The target was subunit F of an A-type ATP synthase from an unclassified Candidatus Bathyarchaeota archaeon, or possibly one domain of that protein. Its site was a largely hydrophobic surface of strands, bordered by helices and loops.

Target sequence: MEIALVAEKDTVTCFKLAGLKRVYSVKNAGEAEKLVNELLKESNLGVILIAERFIDQIHGMMDKIAERKYPLIIPIPGMLAPAAVKTDFIVELIRRKTGVEVKL

The starting design was an 87-residue helical minibinder: MSEEKKEELRKAIREQIKESADAGNELGKLIEEIIEIIQTGKKILSELIKEEPEEKEKLEKMLKNFDKMEEIMDIILLIILKEQKKN

Predicted starting complex, target first:
């Protein structure tokens, strides 16, 4: 299974330099939503890393995504943006994907 | 609730955890791969900081955000491993 990244240019450039093959540069949340919709048609993606600034735009798709075993969508901070991703959001995303309740 | 019904509920819960643990094994492998990519990126940025003093502040911000990404991946990996051991 593969890992894809959907992010702004600076983040994409850094991950490409670090060796990630499947990287997608988008300019705004609308482009990110369209791209994620296309990626969800594939059966070979295990993880989609997405810049957290785009996560609210795909929130309406989360129920559709949660019905699937894969891919896991993980929001990450942008390379030049302040990090805002919180552990509670990640824990809830994992719980919805695996169906297992995580206790803190 | 009767003891028989309680046992049926326990069995259903165990099966769901088992299915989630199998999915978590595949996810765990992908998360470890992402961590390796992040570590490579941090290594590259650390070297660039030494060679590009005029870009140091920007590159250090990028490095700090890679650190945050690695923390996120470590937390996800721990959650996956924790759920695999709960049964």
């Amino acid at each position: 299974m593969e890992i894809a990244l959907v992010a702004e240019k600076d983040t994409v450039t850094c991950f490409k330099l670090a060796g990630l093959k499947r990287v997608y540069s988008v300019k705004n949340a609308g482009e990110a939503e369209k791209l994620v919709n296309e990626l969800l048609k594939e059966s070979n993606l295990g993880v989609i890393l997405i810049a957290e600034r785009f996560i609210d735009q795909i929130h309406g798709m989360m129920d559709k995504i949660a019905e699937r075993k894969y891919p896991l969508i993980i929001p990450i901070p942008g390379m030049l943006a302040p990090a805002a991703v919180k552990t509670d959001f990640i824990v809830e995303l994992i719980r919805r994907k695996t169906g297992v309740e995580v206790k803190l | 609730m009767s003891e028989e019904k309680k046992e049926e509920l326990r069995k259903a819960i165990r099966e769901q955890i088992k299915e989630s643990a199998d999915a978590g094994n595949e996810l765990g492998k992908l998360i470890e791969e992402i961590i390796e990519i992040i570590q490579t990126g941090k290594k590259i940025l650390s070297e660039l900081i030494k060679e590009e003093p005029e870009e140091k502040e920007k590159l250090e911000k990028m490095l700090k955000n890679f650190d945050k990404m690695e923390e996120i991946m470590d937390i996800i990996l721990l959650i996956i491993l924790k759920e695999q051991k709960k049964n």

Nothing was tested at the bench, so all structures and effects on binding are computed predictions.

The binder began with helix 2 running from the target's Tyr70 past Ile3 to Ala18, and helix 3 covering Cys14, Phe15 and the stretch from Ile74 to Leu80. Each variant was compared with its parent, the best design up to that point.

The combination of E26A, I31T and F66M was predicted to be harmful. Ala26 only grazed the target's Met1, where glutamate had packed, and Thr31 lost a faint contact with Ile74. Met66 kept the phenylalanine's partners, Cys14, Phe15 and Met79. Smaller side chains may have loosened the fit, but the binder also shifted, and no single mutation could be blamed.

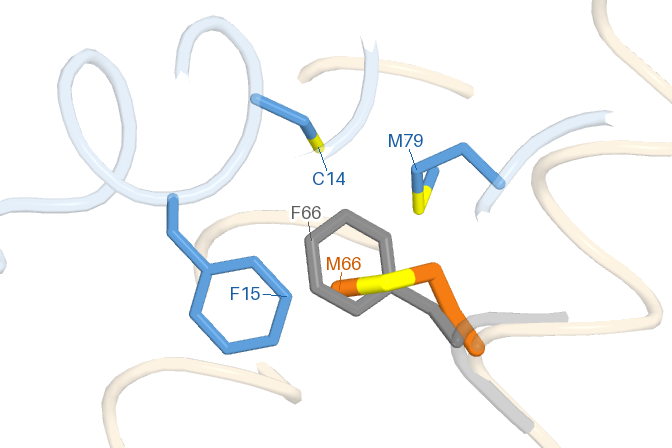
F66M beside the target's Cys14, Phe15 and Met79, with the old side chain gray, the new one orange and target residues blue. In every panel, a dashed line is a polar contact in that particular model; the text goes by what most predictions agree on, which may be fewer bonds.

M62L, in helix 3, was predicted to be helpful and became the parent. Methionine had rested on the target's Met79 and Leu80, whereas leucine touched Met79 and Asp10. Binder residues 65, 66 and 69 lost contacts with Met79, but Lys58 formed a salt bridge with Asp10, and Ile44 and Leu45 reached the target's Leu17 and Cys14. The shorter side chain probably let the binder settle against that target helix.

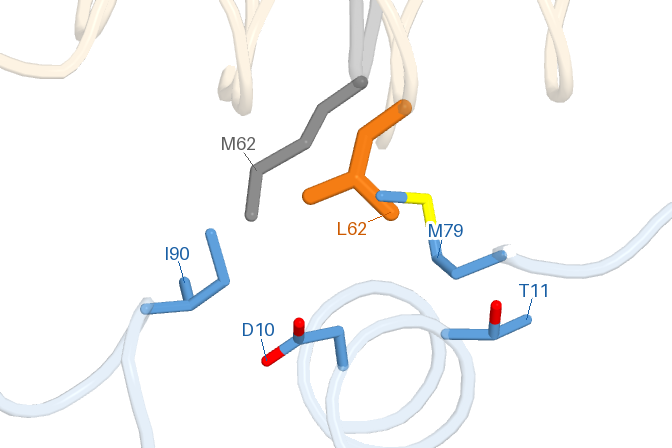
M62L near the target's Asp10, Thr11, Met79 and Ile90, with the old binder laid onto the new pose.

Together, I17F, I34R and N65M were predicted to be very harmful. No reliable binding arrangement emerged. In the parent, Ile17 had no steady contact, Ile34 sat against the target's Ile3, Val47 and Leu49, and Asn65 hydrogen-bonded to the backbone of Gly78. Burying arginine's charge among hydrocarbons was a plausible cause, though methionine also could not replace asparagine's side-chain hydrogen bond.

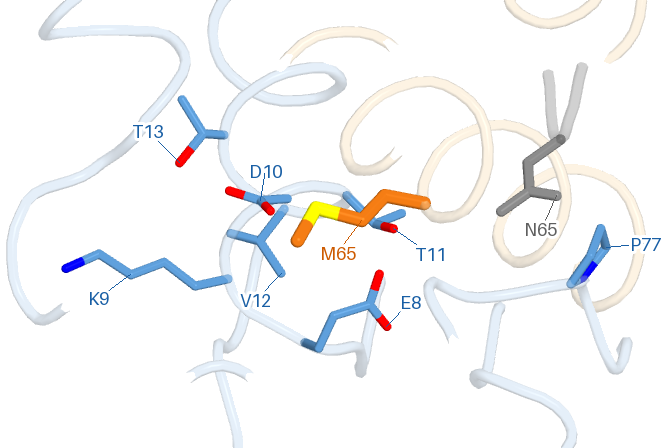
N65M near the target's Glu8 to Thr13 and Pro77, with the variant laid onto the earlier design's pose.

The prediction for G24L, E26V and L27F, all in helix 2, was helpful, and all three were carried forward. Val26 kept the target's Met1 and added Tyr70, while Phe27 lay on Tyr70 and Leu72 as leucine had. Leu24 made no steady contact, although replacing glycine may have steadied the helix. Better hydrophobic cover of Tyr70 was another possibility, but the contributions could not be separated.

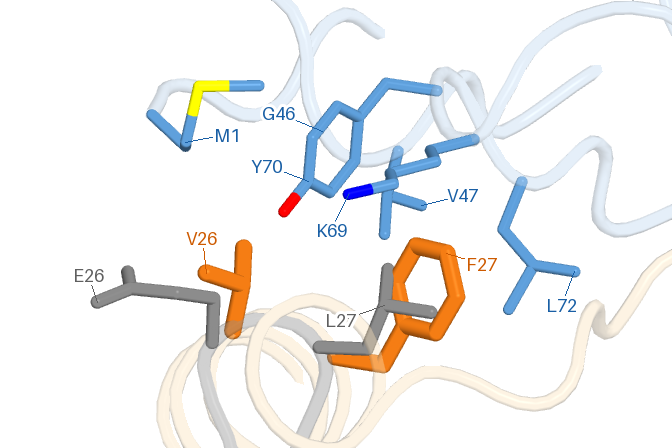
L27F and E26V with the target's Met1, Gly46, Val47, Lys69, Tyr70 and Leu72.

I75V came out as neutral in the prediction and was not kept. Neither side chain at this helix 3 position steadily touched the target, so removing a methyl group presumably mattered little.

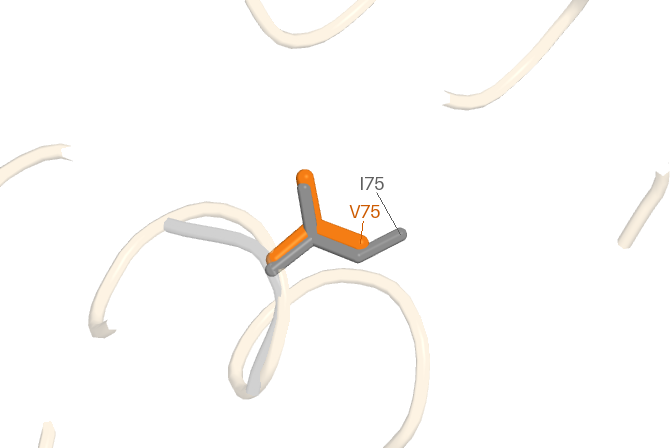
I75V, with the old binder laid onto the new pose and no target residue close enough to draw.

Combining N25K, L30D and L45F was predicted to be harmless, and the parent stayed. Position 25 remained out of contact. Asp30 gave up the target's Gly46 but still touched Met1, Ile3 and Val47, adding a hydrogen bond to the Met1 backbone. Phe45 kept Cys14 and reached Ile90. New packing, including against the target's Phe89, may have offset the lost bridge from binder Lys58 to Asp10 and any cost of putting a charge at position 30.

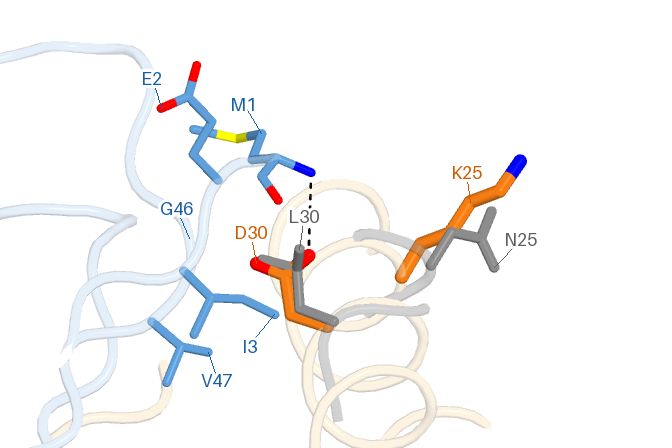
L30D and N25K, with the target's Met1, Glu2, Ile3, Gly46 and Val47.

A23I was predicted to make no real difference and was set aside. In helix 2, isoleucine added the target's Lys69 to alanine's contact with Tyr70, suggesting that this edge had room for bulk but little reward for it.

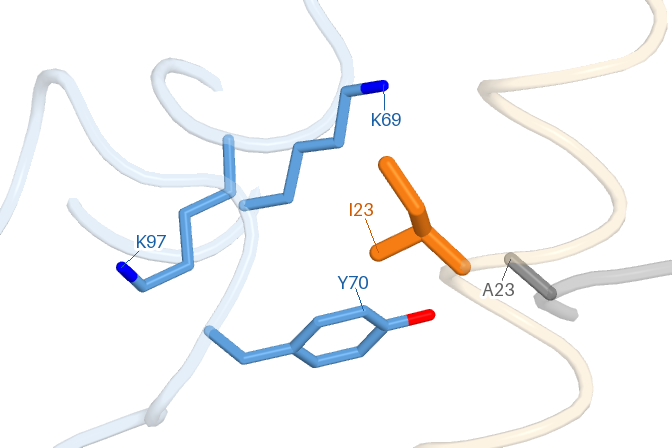
A23I near the target's Lys69, Tyr70 and Lys97, with the old binder laid onto the new pose.

For L30I, K58M and F66I, the predicted effect was severely harmful. Ile30 lost the target's Met1, Met58 could not form the salt bridge to Asp10, and Ile66 left Cys14 and Phe15 for Met79. Binder Leu45 also came off Cys14. Since the bridge had been lost before without net cost, poorer hydrophobic packing seemed the likelier explanation, though no mutation was isolated.

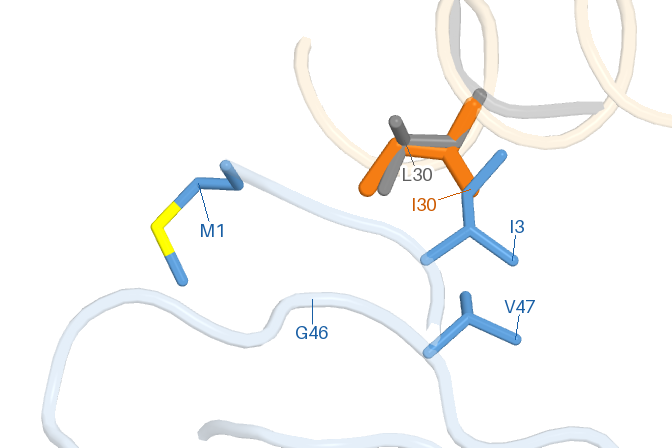
L30I with the target's Met1, Ile3, Gly46 and Val47, the old binder laid onto the new pose.

F27P was predicted to be harmful. Proline kept the target's Tyr70 but lost Leu72, and the binder shifted, bringing helix 3 against the target's Thr87, Ile90 and Ile94. Proline lacks the backbone NH needed for helical hydrogen bonding, so it may have distorted helix 2 as well as thinning the packing.

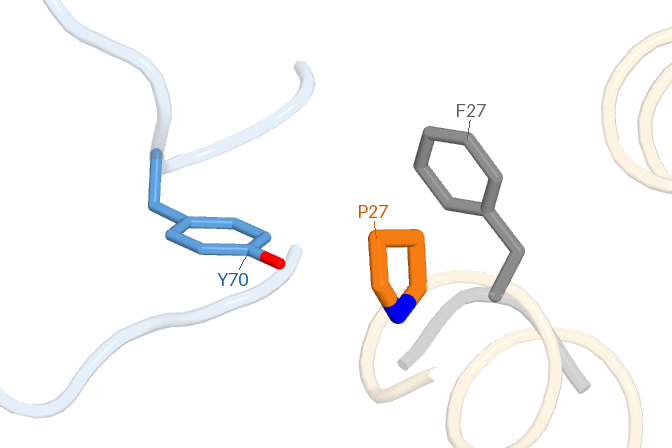
F27P beside the target's Tyr70, with the old binder laid onto the new pose.

A harmful effect was predicted for I34F. The ring kept the target's Ile3 and Leu49 and traded Val47 for Phe15 and Leu20. Meanwhile, binder Leu30 and Glu33 lost Ile3, and Ile37 lost Phe15. Phenylalanine was apparently too bulky here, reaching new partners by displacing its neighbors.

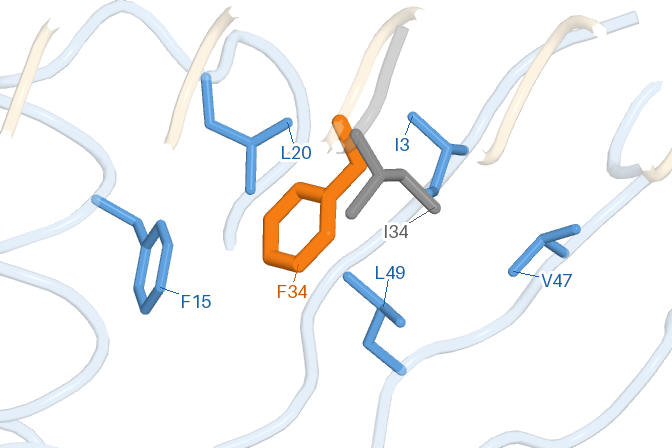
I34F among the target's Ile3, Phe15, Leu20, Val47 and Leu49.

E51D was predicted to be harmless but was not adopted. At the end of helix 2, aspartate made a salt bridge with the target's Lys97, where glutamate had no steady partner. Such peripheral ion pairs compete with water, which may explain the lack of gain.

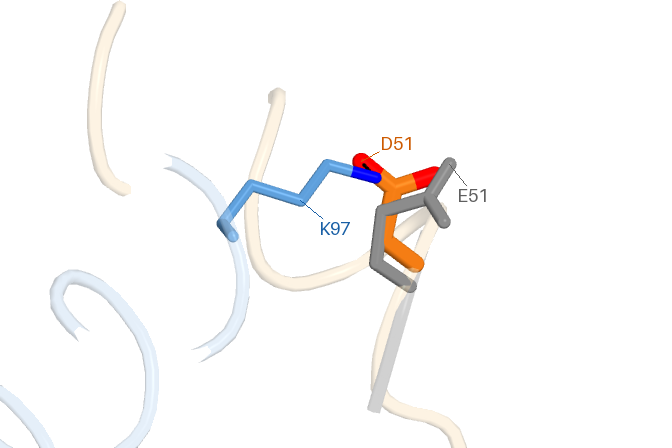
E51D beside the target's Lys97.

With E33D, the predicted outcome was unchanged, as was the parent. Glutamate had leaned on the target's Ile3 and the shorter aspartate only brushed it, so this contact probably contributed little.

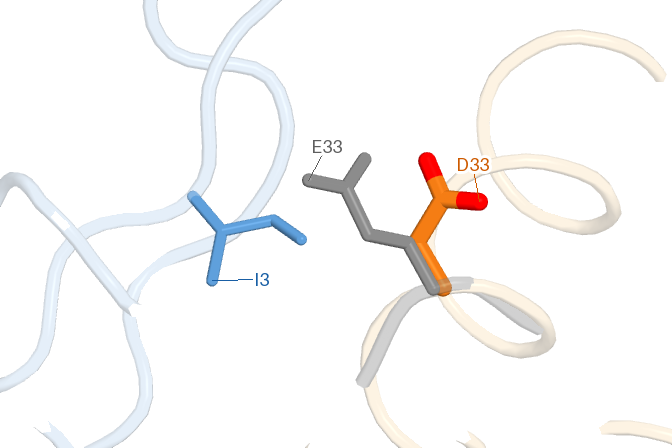
E33D beside the target's Ile3.

L30Y was harmful, according to the prediction. Tyrosine retained all of leucine's partners and added hydrogen bonds to the backbone of the target's Met1 and Glu2, yet binder Val26 lost Met1. The ring may have crowded this corner, though the contacts did not fully explain the decline.

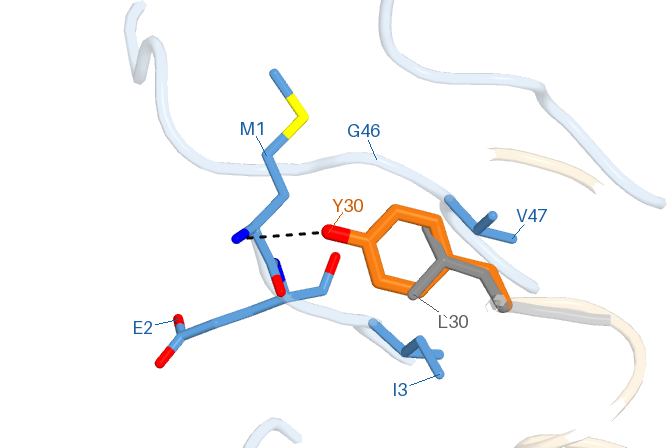
L30Y with the target's Met1, Glu2, Ile3, Gly46 and Val47, the old binder laid onto the new pose.

Taken together, F27V, I34L and G41V were predicted to be harmless and were not retained. Val27 still touched the target's Tyr70 and Leu72, suggesting that a ring was not essential. Leu34 held Ile3 and Leu49 but lost Val47. Val41 reached Cys14, while binder Leu45 lost it and Ile37 came off Ala18 and Leu20. Gains and losses may have cancelled.

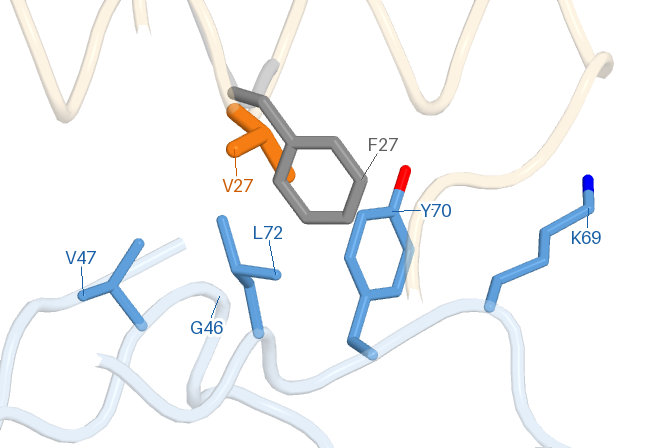
F27V with the target's Gly46, Val47, Lys69, Tyr70 and Leu72.

I38V had no appreciable predicted effect, so isoleucine stayed. Valine still packed against the target's Phe15 from helix 2, making the extra methyl group seem dispensable.

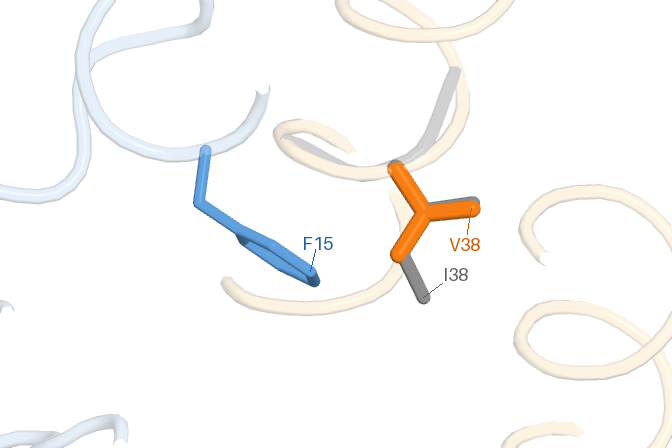
I38V beside the target's Phe15.

The set K18E, E52A and L62H was predicted to be neutral, leaving the parent in place. Glu18 lost a hydrogen bond to the backbone of the target's Ala66, and loop position 52 stayed out of contact. His62 kept Asp10 and Met79 but not Cys14, which leucine touched in this parent. A compact polar ring thus seemed tolerable beside Asp10, at least in this combination.

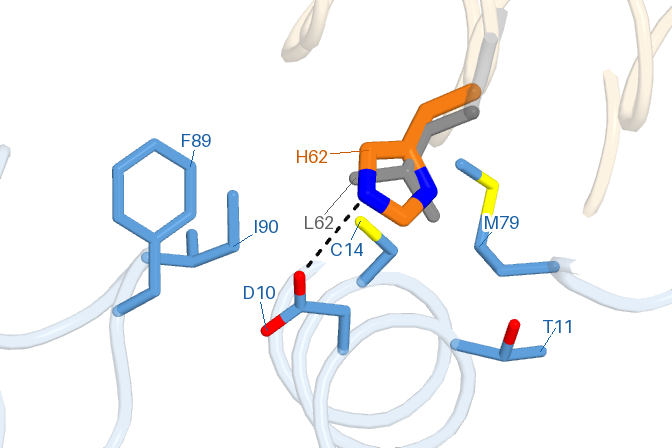
L62H among the target's Asp10, Thr11, Cys14, Met79, Phe89 and Ile90.

The best design overall carried M62L, G24L, E26V and L27F. It was predicted to be far better than the start, with a confidently modelled interface.

Final sequence: MSEEKKEELRKAIREQIKESADALNVFGKLIEEIIEIIQTGKKILSELIKEEPEEKEKLEKLLKNFDKMEEIMDIILLIILKEQKKN

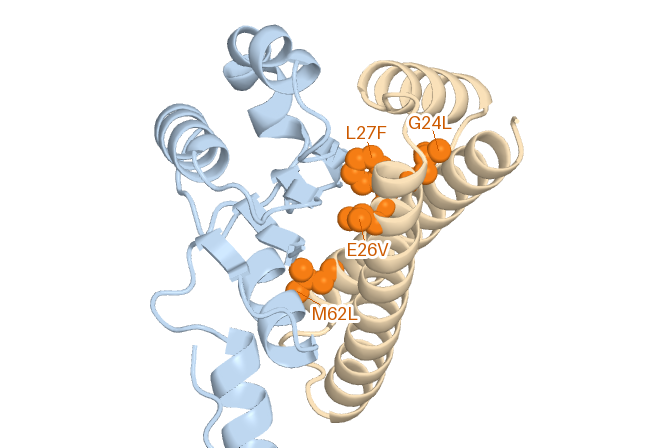
The final complex, with the target pale blue, the binder pale orange and side chains that differ from the start as orange spheres.

For this target, the predictions favored well-fitted hydrophobic side chains along two helices. On binder helix 2, that meant nonpolar residues at 26 and 27 over the target's Tyr70, with 27 also reaching Leu72, and medium-sized aliphatic residues at 30 and 34 against Ile3 and Val47. Binder Ile37 and isoleucine or valine at 38 covered the target's Phe15.

On helix 3, the predictions preferred leucine to methionine at 62, between the target's Asp10 and Met79. Binder Phe66 on Cys14 and Phe15, and Asn65 on the Gly78 backbone, looked worth keeping, though neither was changed alone. Binder Met69, Met73 and Ile76 packed along the target's Ile74 to Pro77 but were never varied.

The predictions argued against proline at 27, tyrosine at 30, phenylalanine at 34 and, less certainly, a buried charge at 34. Added hydrogen bonds or a peripheral salt bridge did not by themselves improve predicted binding.